The target is UPF0303 protein YPA_2026 from Yersinia pestis bv. Antiqua.

Target sequence: MNLQQQLAYCQQHQQRLQLRHFDNETAWQLGEKIKRQAEKQGVALAIDITVNHQTLFSYAMAGTCAENQDWLRRKRNVVELLSTSSYAAGLMLQQRETSLDARYGVSLRDYAALGGAFPLQIKQAGIIGSVNVSGAPHLDDHNLLLQVLADFVGLPTGSIELLTPLTPLSA

Starting minibinder sequence: RELTGYEAQFEQQFEALLAQFDDPDKLERYLERQIRNAEEQEATYGPSPYGSSAEFYRQFLARLRASQ

Backbone model:
Amino acid sequence: MNLQQQLAYCQQHQQRLQLRHFDNETAWQLGEKIKRQAEKQGVALAIDITVNHQTLFSYAMAGTCAENQDWLRRKRNVVELLSTSSYAAGLMLQQRETSLDARYGVSLRDYAALGGAFPLQIKQAGIIGSVNVSGAPHLDDHNLLLQVLADFVGLPTGSIELLTPLTPLSA
Amino acid sequence: RELTGYEAQFEQQFEALLAQFDDPDKLERYLERQIRNAEEQEATYGPSPYGSSAEFYRQFLARLRASQ
Repeated sequence: MNLQQQLAYCQQHQQRLQLRHFDNETAWQLGEKIKRQAEKQGVALAIDITVNHQTLFSYAMAGTCAENQDWLRRKRNVVELLSTSSYAAGLMLQQRETSLDARYGVSLRDYAALGGAFPLQIKQAGIIGSVNVSGAPHLDDHNLLLQVLADFVGLPTGSIELLTPLTPLSA
Repeated sequence: RELTGYEAQFEQQFEALLAQFDDPDKLERYLERQIRNAEEQEATYGPSPYGSSAEFYRQFLARLRASQ
């Protein structure tokens, strides 16, 4: 995929991956599905679900460390700042040839525009929080969230296109 | 008793990784990929104040190679 294709898919995914309802039990169920998917894919992730600035789910799989938690926090902060996935934010910054600190005046110590944080959006109610992972390459983190969310909201298998690696064509 | 809390947790995590990757060669390639990814992210965004995940993965890689 080129940059424009990935941006178009990110917009489509955010529109389609909306929940009808969300409560604390939903956070538990979603977090558990993320853990199971990570096990199936053979990756170790730090996992967080945060709603209205309250952590409702947090789990550190074996093989993760404090730095994974710090990356997770920095990616979550991007979703809270920009109301987009942290992957889409990275693409937007690349397209505009800028950085988080230059464009938004934030510190890179607290913000990272890397895939692995995705907005939790309720149909007709807007964004209430985020679902966040850290521990794989950032495209893989992002695609894992897409896959789990698509299944969680009941979309048919293969109804969303996962992102393929970015090609350096007409960036 | 002989292990510190950190050493015991490290060994439990290593055993969990071995169990998840039923093939030591797959675990080795996974750890090498994780080191490279962590180094690339740190080059762009600077190091974490909590240390380096690349060093954390290197410890598991060294432990795996010692067990081969």

All structures and binding effects described here are predictions, and none has been measured.

The first mutation, Ser52→His, replaces a binder loop residue whose backbone hydrogen-bonds to the target's Glu67. Introduce it and the prediction is no real shift in binding. His52 also bonds to Glu67, but the binder moves, gaining contacts along helix 2 and losing others along helix 1. These may cancel out. The starting design remains the baseline, the best design so far.

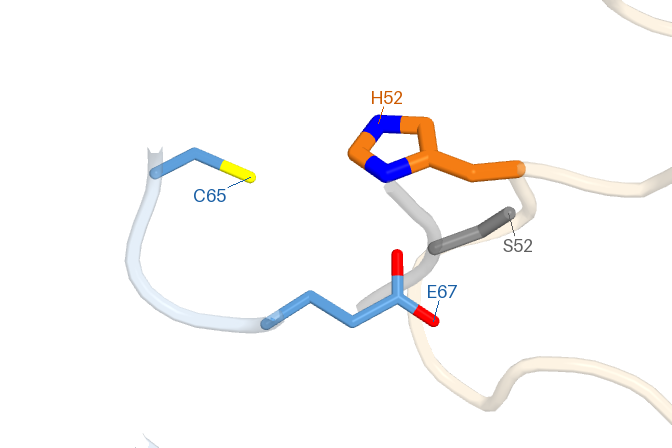
Ser52→His, with the old side chain in gray, the new one in orange and target residues Cys65 and Glu67 in blue. The close-ups each come from a single predicted structure, whose polar contacts are dashed; the text counts only contacts that most of the models share.

Gln20→Leu alters a helix 1 residue that only grazes the target's Ala38, Glu39, Gly42 and Val43. If it is introduced, the predicted verdict for binding is slight improvement. Leucine settles against the last three, probably because a nonpolar side chain suits the surface around Val43, although binder residues Ser52 and Phe60 each lose a contact. This mutant becomes the baseline.

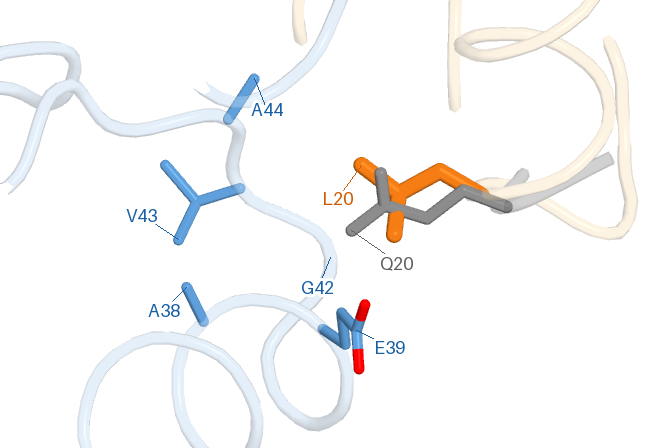
Gln20→Leu beside target residues Glu39, Gly42 and Val43.

Gln41→Lys changes a helix 2 residue resting on the target's Trp71 and Leu114. Compared with the baseline, this mutant shows essentially no change in predicted affinity. Lysine keeps both contacts, suggesting that the hydrocarbon stem of either side chain will serve. Glutamine stays.

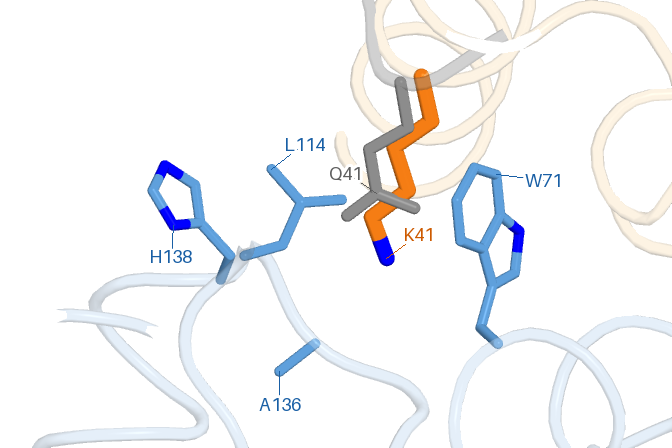
Gln41→Lys with target residues Trp71, Leu114, Ala136 and His138.

Gln34→Arg, also in helix 2, replaces a hydrogen-bond partner of the target's Gly135 backbone. If this mutation is made, binding is expected to be poorer. The mutant cannot be placed reliably on the target, so its contacts offer no explanation, and it is set aside.

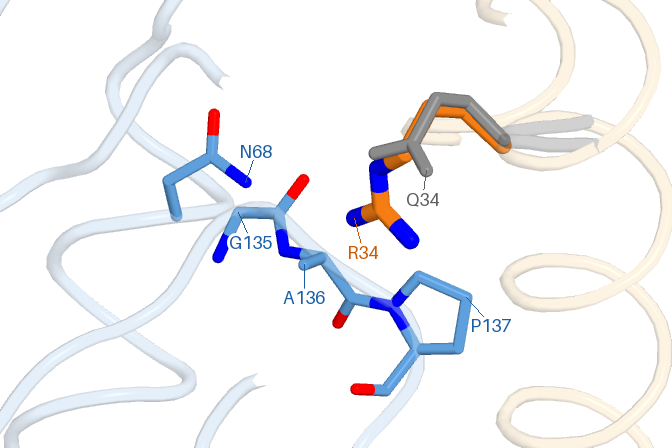
Gln34→Arg with target residues Asn68, Gly135, Ala136 and Pro137.

Tyr45→Phe removes a hydroxyl from helix 2. The tyrosine lies against the target's Trp71, Leu108, Ala112 and Leu114, bonds to the Ala113 backbone, and uses its own backbone to bond to Arg74. The variant is predicted to be about as able to bind as the baseline. Phenylalanine retains only the Trp71 and Leu114 contacts, which hints that these matter most. Tyrosine is kept.

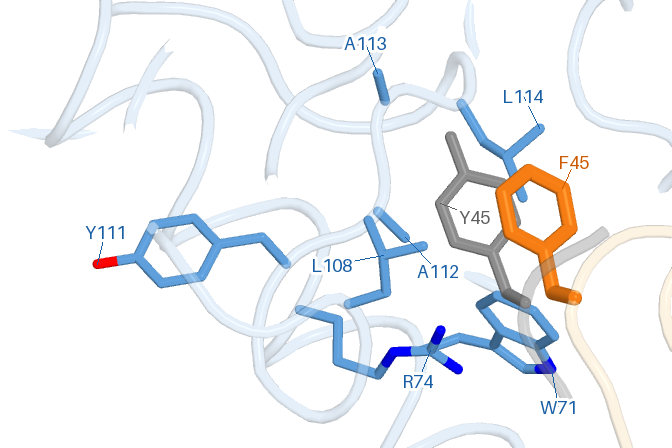
Tyr45→Phe among target residues Trp71, Arg74, Leu108, Ala112, Ala113 and Leu114.

Ser52→Arg returns to the loop serine, which now only brushes the target's Glu67. Introduce it and what you get is a predicted decline in binding. Despite its opposite charge, arginine hardly engages Glu67, and the binder's Tyr50 loses contact with the target's Ala66. The long side chain may disturb the loop, and the baseline stands.

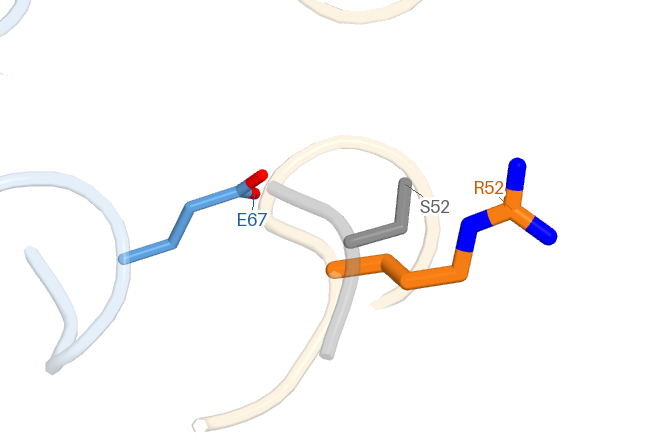
Ser52→Arg near the target's Glu67.

Leu17→Ser shortens a helix 1 side chain that covers the target's Gly63. If it is introduced, the computed verdict for binding is impairment. No dependable arrangement of the complex emerges. Glycine leaves its backbone open to packing, and a small polar serine plausibly covers it less well than leucine, which is retained.

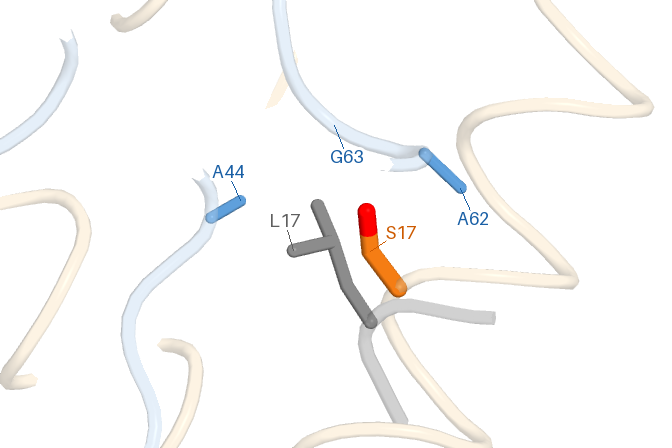
Leu17→Ser with target residues Ala44, Ala62 and Gly63.

Thr44→Ser trims a helix 2 residue in marginal contact with the target's Leu108. Relative to the baseline, the mutant shows a slight gain in predicted affinity. Serine makes no lasting contact with the target, leaving this small benefit unexplained. The mutation is carried forward.

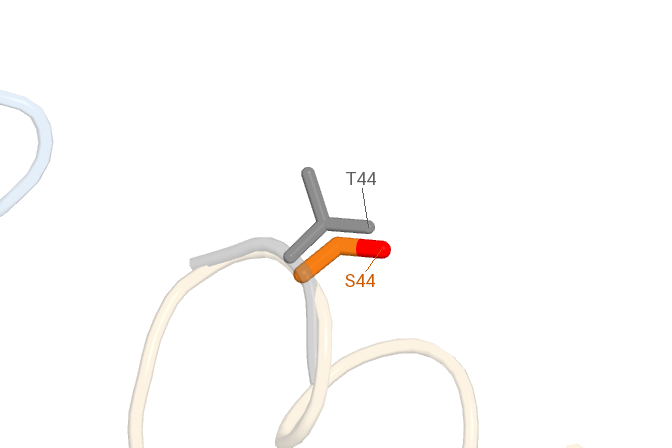
Thr44→Ser, with no target residue near enough to draw.

Gly51→Lys adds a side chain to the binder's loop, at the edge of contact with the target's Glu67. If it is made, binding is expected to be better. Lysine itself scarcely reaches Glu67, but the binder's Ser48 gains a hydrogen bond to that residue, and the binder's Glu42 no longer holds a like charge close to it. A more favorable local charge or an altered loop shape could be responsible. Lys51 joins the baseline.

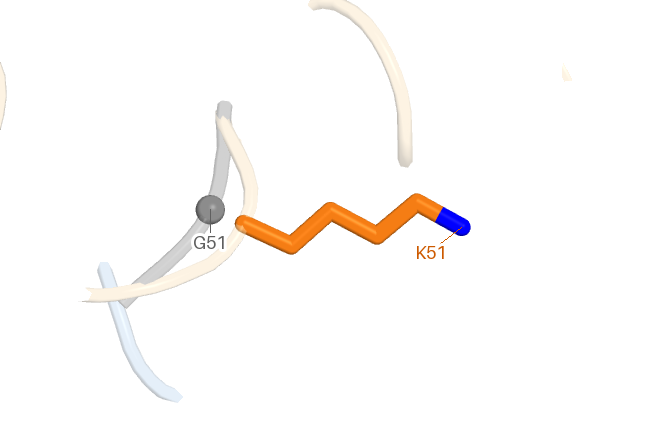
Gly51→Lys, with no target residue within drawing range.

Phe21→Gln + Asn37→Asp changes a helix 1 residue lying on the target's Gly42 and a helix 2 residue lying on its Pro137. The pair is predicted to leave the binder better able to bind. Gln21 hydrogen-bonds to the Gly42 backbone, Asp37 stays on Pro137, and the binder's Tyr50 gains contact with the target's Glu67. Satisfying an exposed backbone group may help, but neither mutation is tested alone. Both are kept.

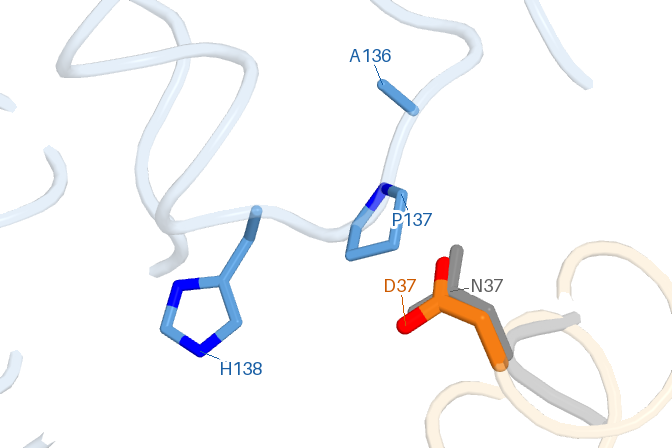
Asn37→Asp beside target residues Ala136, Pro137 and His138.

Gln41→Lys recurs on this baseline, where glutamine still rests on the target's Trp71 and Leu114. Introduce it and the modelled result is no appreciable shift in binding. Lysine preserves both contacts while the binder repositions. The start of helix 1 gains contacts with the target's Thr64 and Cys65, and later residues lose theirs with Gly63 and Glu39, apparently an even trade. The baseline is unchanged.

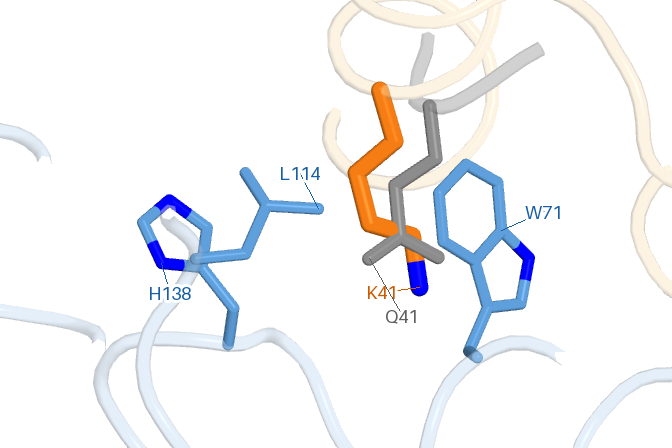
Gln41→Lys with target residues Trp71, Leu114 and His138.

The next mutant is Asp22→Gly + Gln34→Arg + Gln41→Lys + Phe56→His. The binder's Asp22 sits in a loop without a steady target partner, Gln34 bonds to the target's Gly135 backbone, and Gln41 touches its Trp71 and Leu114. Phe56, in helix 3, lies across the target's Gly63, Thr64 and Cys65. If all four are introduced, the predicted verdict for binding is improvement.

Gly22 remains out of contact and Lys41 keeps the same partners. Arg34 preserves the Gly135 bond and also leans on the target's Ala136. His56 maintains the ring contacts while adding a hydrogen bond to the Gly63 backbone, and the binder's Phe60 returns to Gly63. A ring that both packs and bonds may suit this exposed backbone, but no single mutation can take the credit. Arg34 was unfavorable alone on an earlier baseline, so its effect either depends on context or is outweighed here. All four enter the baseline.

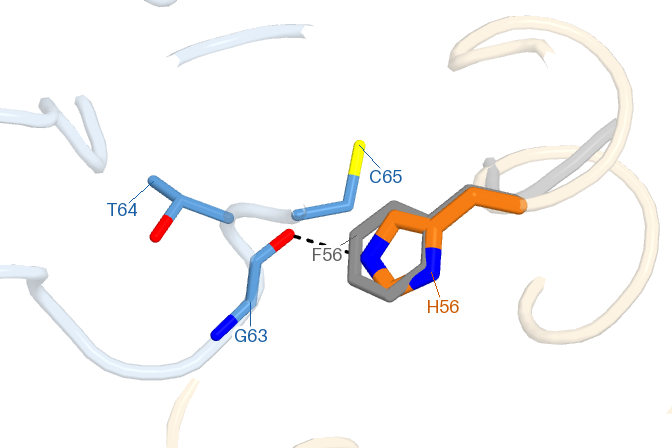
Phe56→His against target residues Gly63, Thr64 and Cys65.

Lys51→Gly removes the loop side chain that only skims the target's Glu67. Compared with the baseline, the mutant shows a large loss of predicted affinity and is discarded. Glycine is just as peripheral, but the bond from the binder's Ser48 to Glu67 disappears, and contacts along helices 1 and 2 rearrange. That bond arrives and leaves with Lys51, which suggests that lysine helps organize the loop.

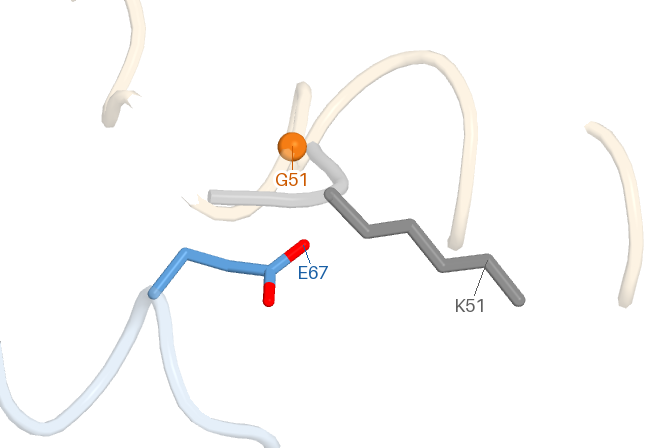
Lys51→Gly near the target's Glu67.

Glu42→His replaces a helix 2 residue that lightly touches the target's Trp71. If it is made, binding is expected to be comparable. Histidine lies against the target's Glu67 and hydrogen-bonds to it, while the binder's Ser48 loses its packing there. One contact may simply substitute for another, and Glu42 stays.

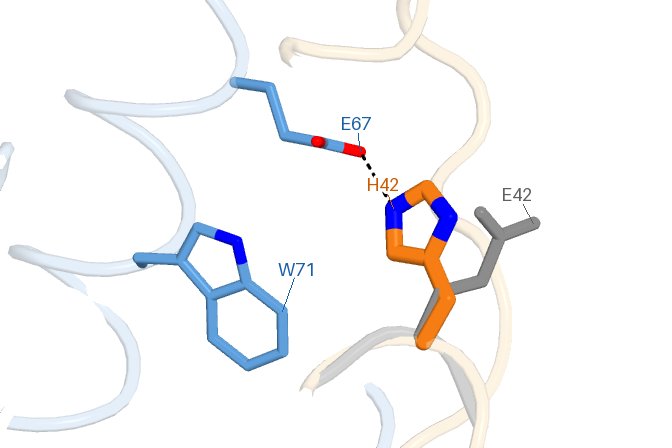
Glu42→His with target residues Glu67 and Trp71.

Leu20→Gly deletes a helix 1 side chain that now spans the target's Glu39, Gly42, Val43 and Ala44. It is predicted to leave the binder far less able to bind. Glycine holds none of these contacts, and the binder shifts, bringing its Tyr6 onto the target while Gln13, Leu17 and Gln21 lose interactions. Lost nonpolar packing is a likely cause, perhaps compounded by glycine's tendency to weaken helices. Leucine remains.

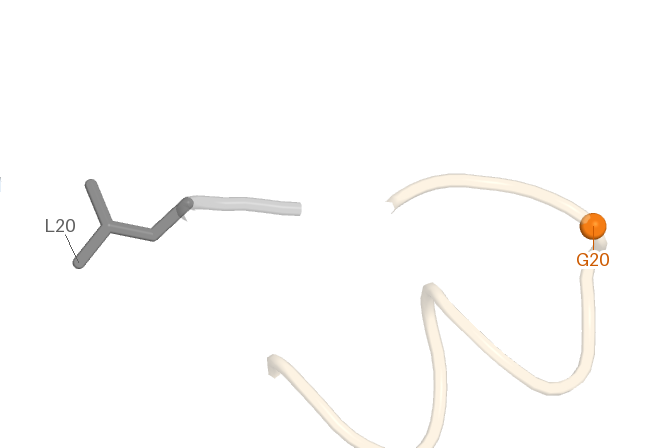
Leu20→Gly, with the old binder laid onto the new pose and no target residue close enough to draw.

Phe60→Leu replaces a helix 3 ring resting on the target's Gly63. Introduce it and what you get is a decline in predicted binding. Leucine makes no persistent target contact, probably because it lacks the ring's reach, and contacts gained elsewhere do not appear to compensate. Phenylalanine is kept.

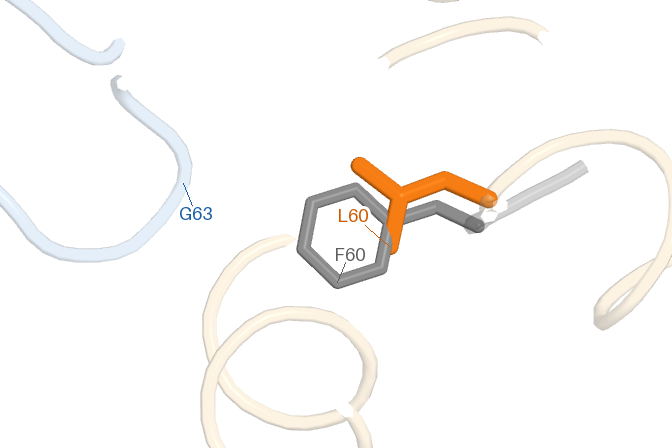
Phe60→Leu beside the target's Gly63.

The best design overall carries Gln20→Leu + Phe21→Gln + Asp22→Gly + Gln34→Arg + Asn37→Asp + Gln41→Lys + Thr44→Ser + Gly51→Lys + Phe56→His. It is predicted to bind far better than the starting design, and its interface is modelled with confidence.

Final sequence: RELTGYEAQFEQQFEALLALQGDPDKLERYLERRIRDAEEKEASYGPSPYKSSAEHYRQFLARLRASQ

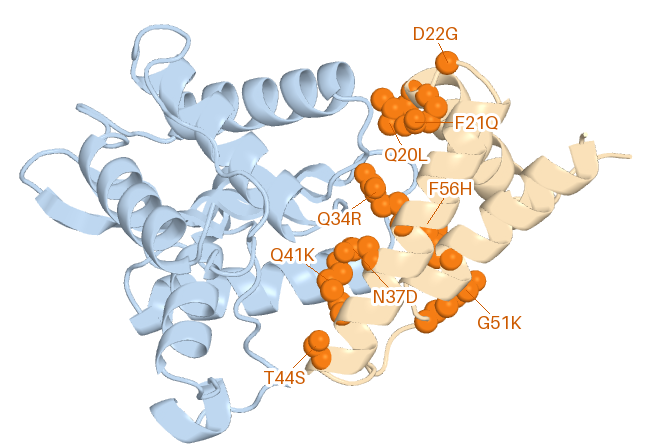
The final complex, with the target in pale blue, the binder in pale orange and side chains that differ from the start as orange spheres.

The predictions favor a binder that covers the target's exposed glycines and their neighbors with substantial nonpolar side chains: Leu20 over Gly42 and Val43, and Leu17 and Phe60 over Gly63. Around these, the favored design hydrogen-bonds to the target's backbone through Gln13, Gln21, Tyr30, Arg34 and His56, although the worth of each bond is not isolated. The target's Trp71 and Leu114 accept either glutamine or lysine at binder position 41 and either tyrosine or phenylalanine at 45.

Near the target's Glu67, the predictions favor lysine at binder position 51, with Ser48 and Ser53 supplying the hydrogen bonds. Placement seems to matter more than charge alone, since arginine at 52 is unfavorable, and histidines bonding to Glu67 from 42 or 52 bring no clear gain. They argue most strongly against glycine at binder positions 20 and 51, and also against shrinking Leu17 to serine or Phe60 to leucine.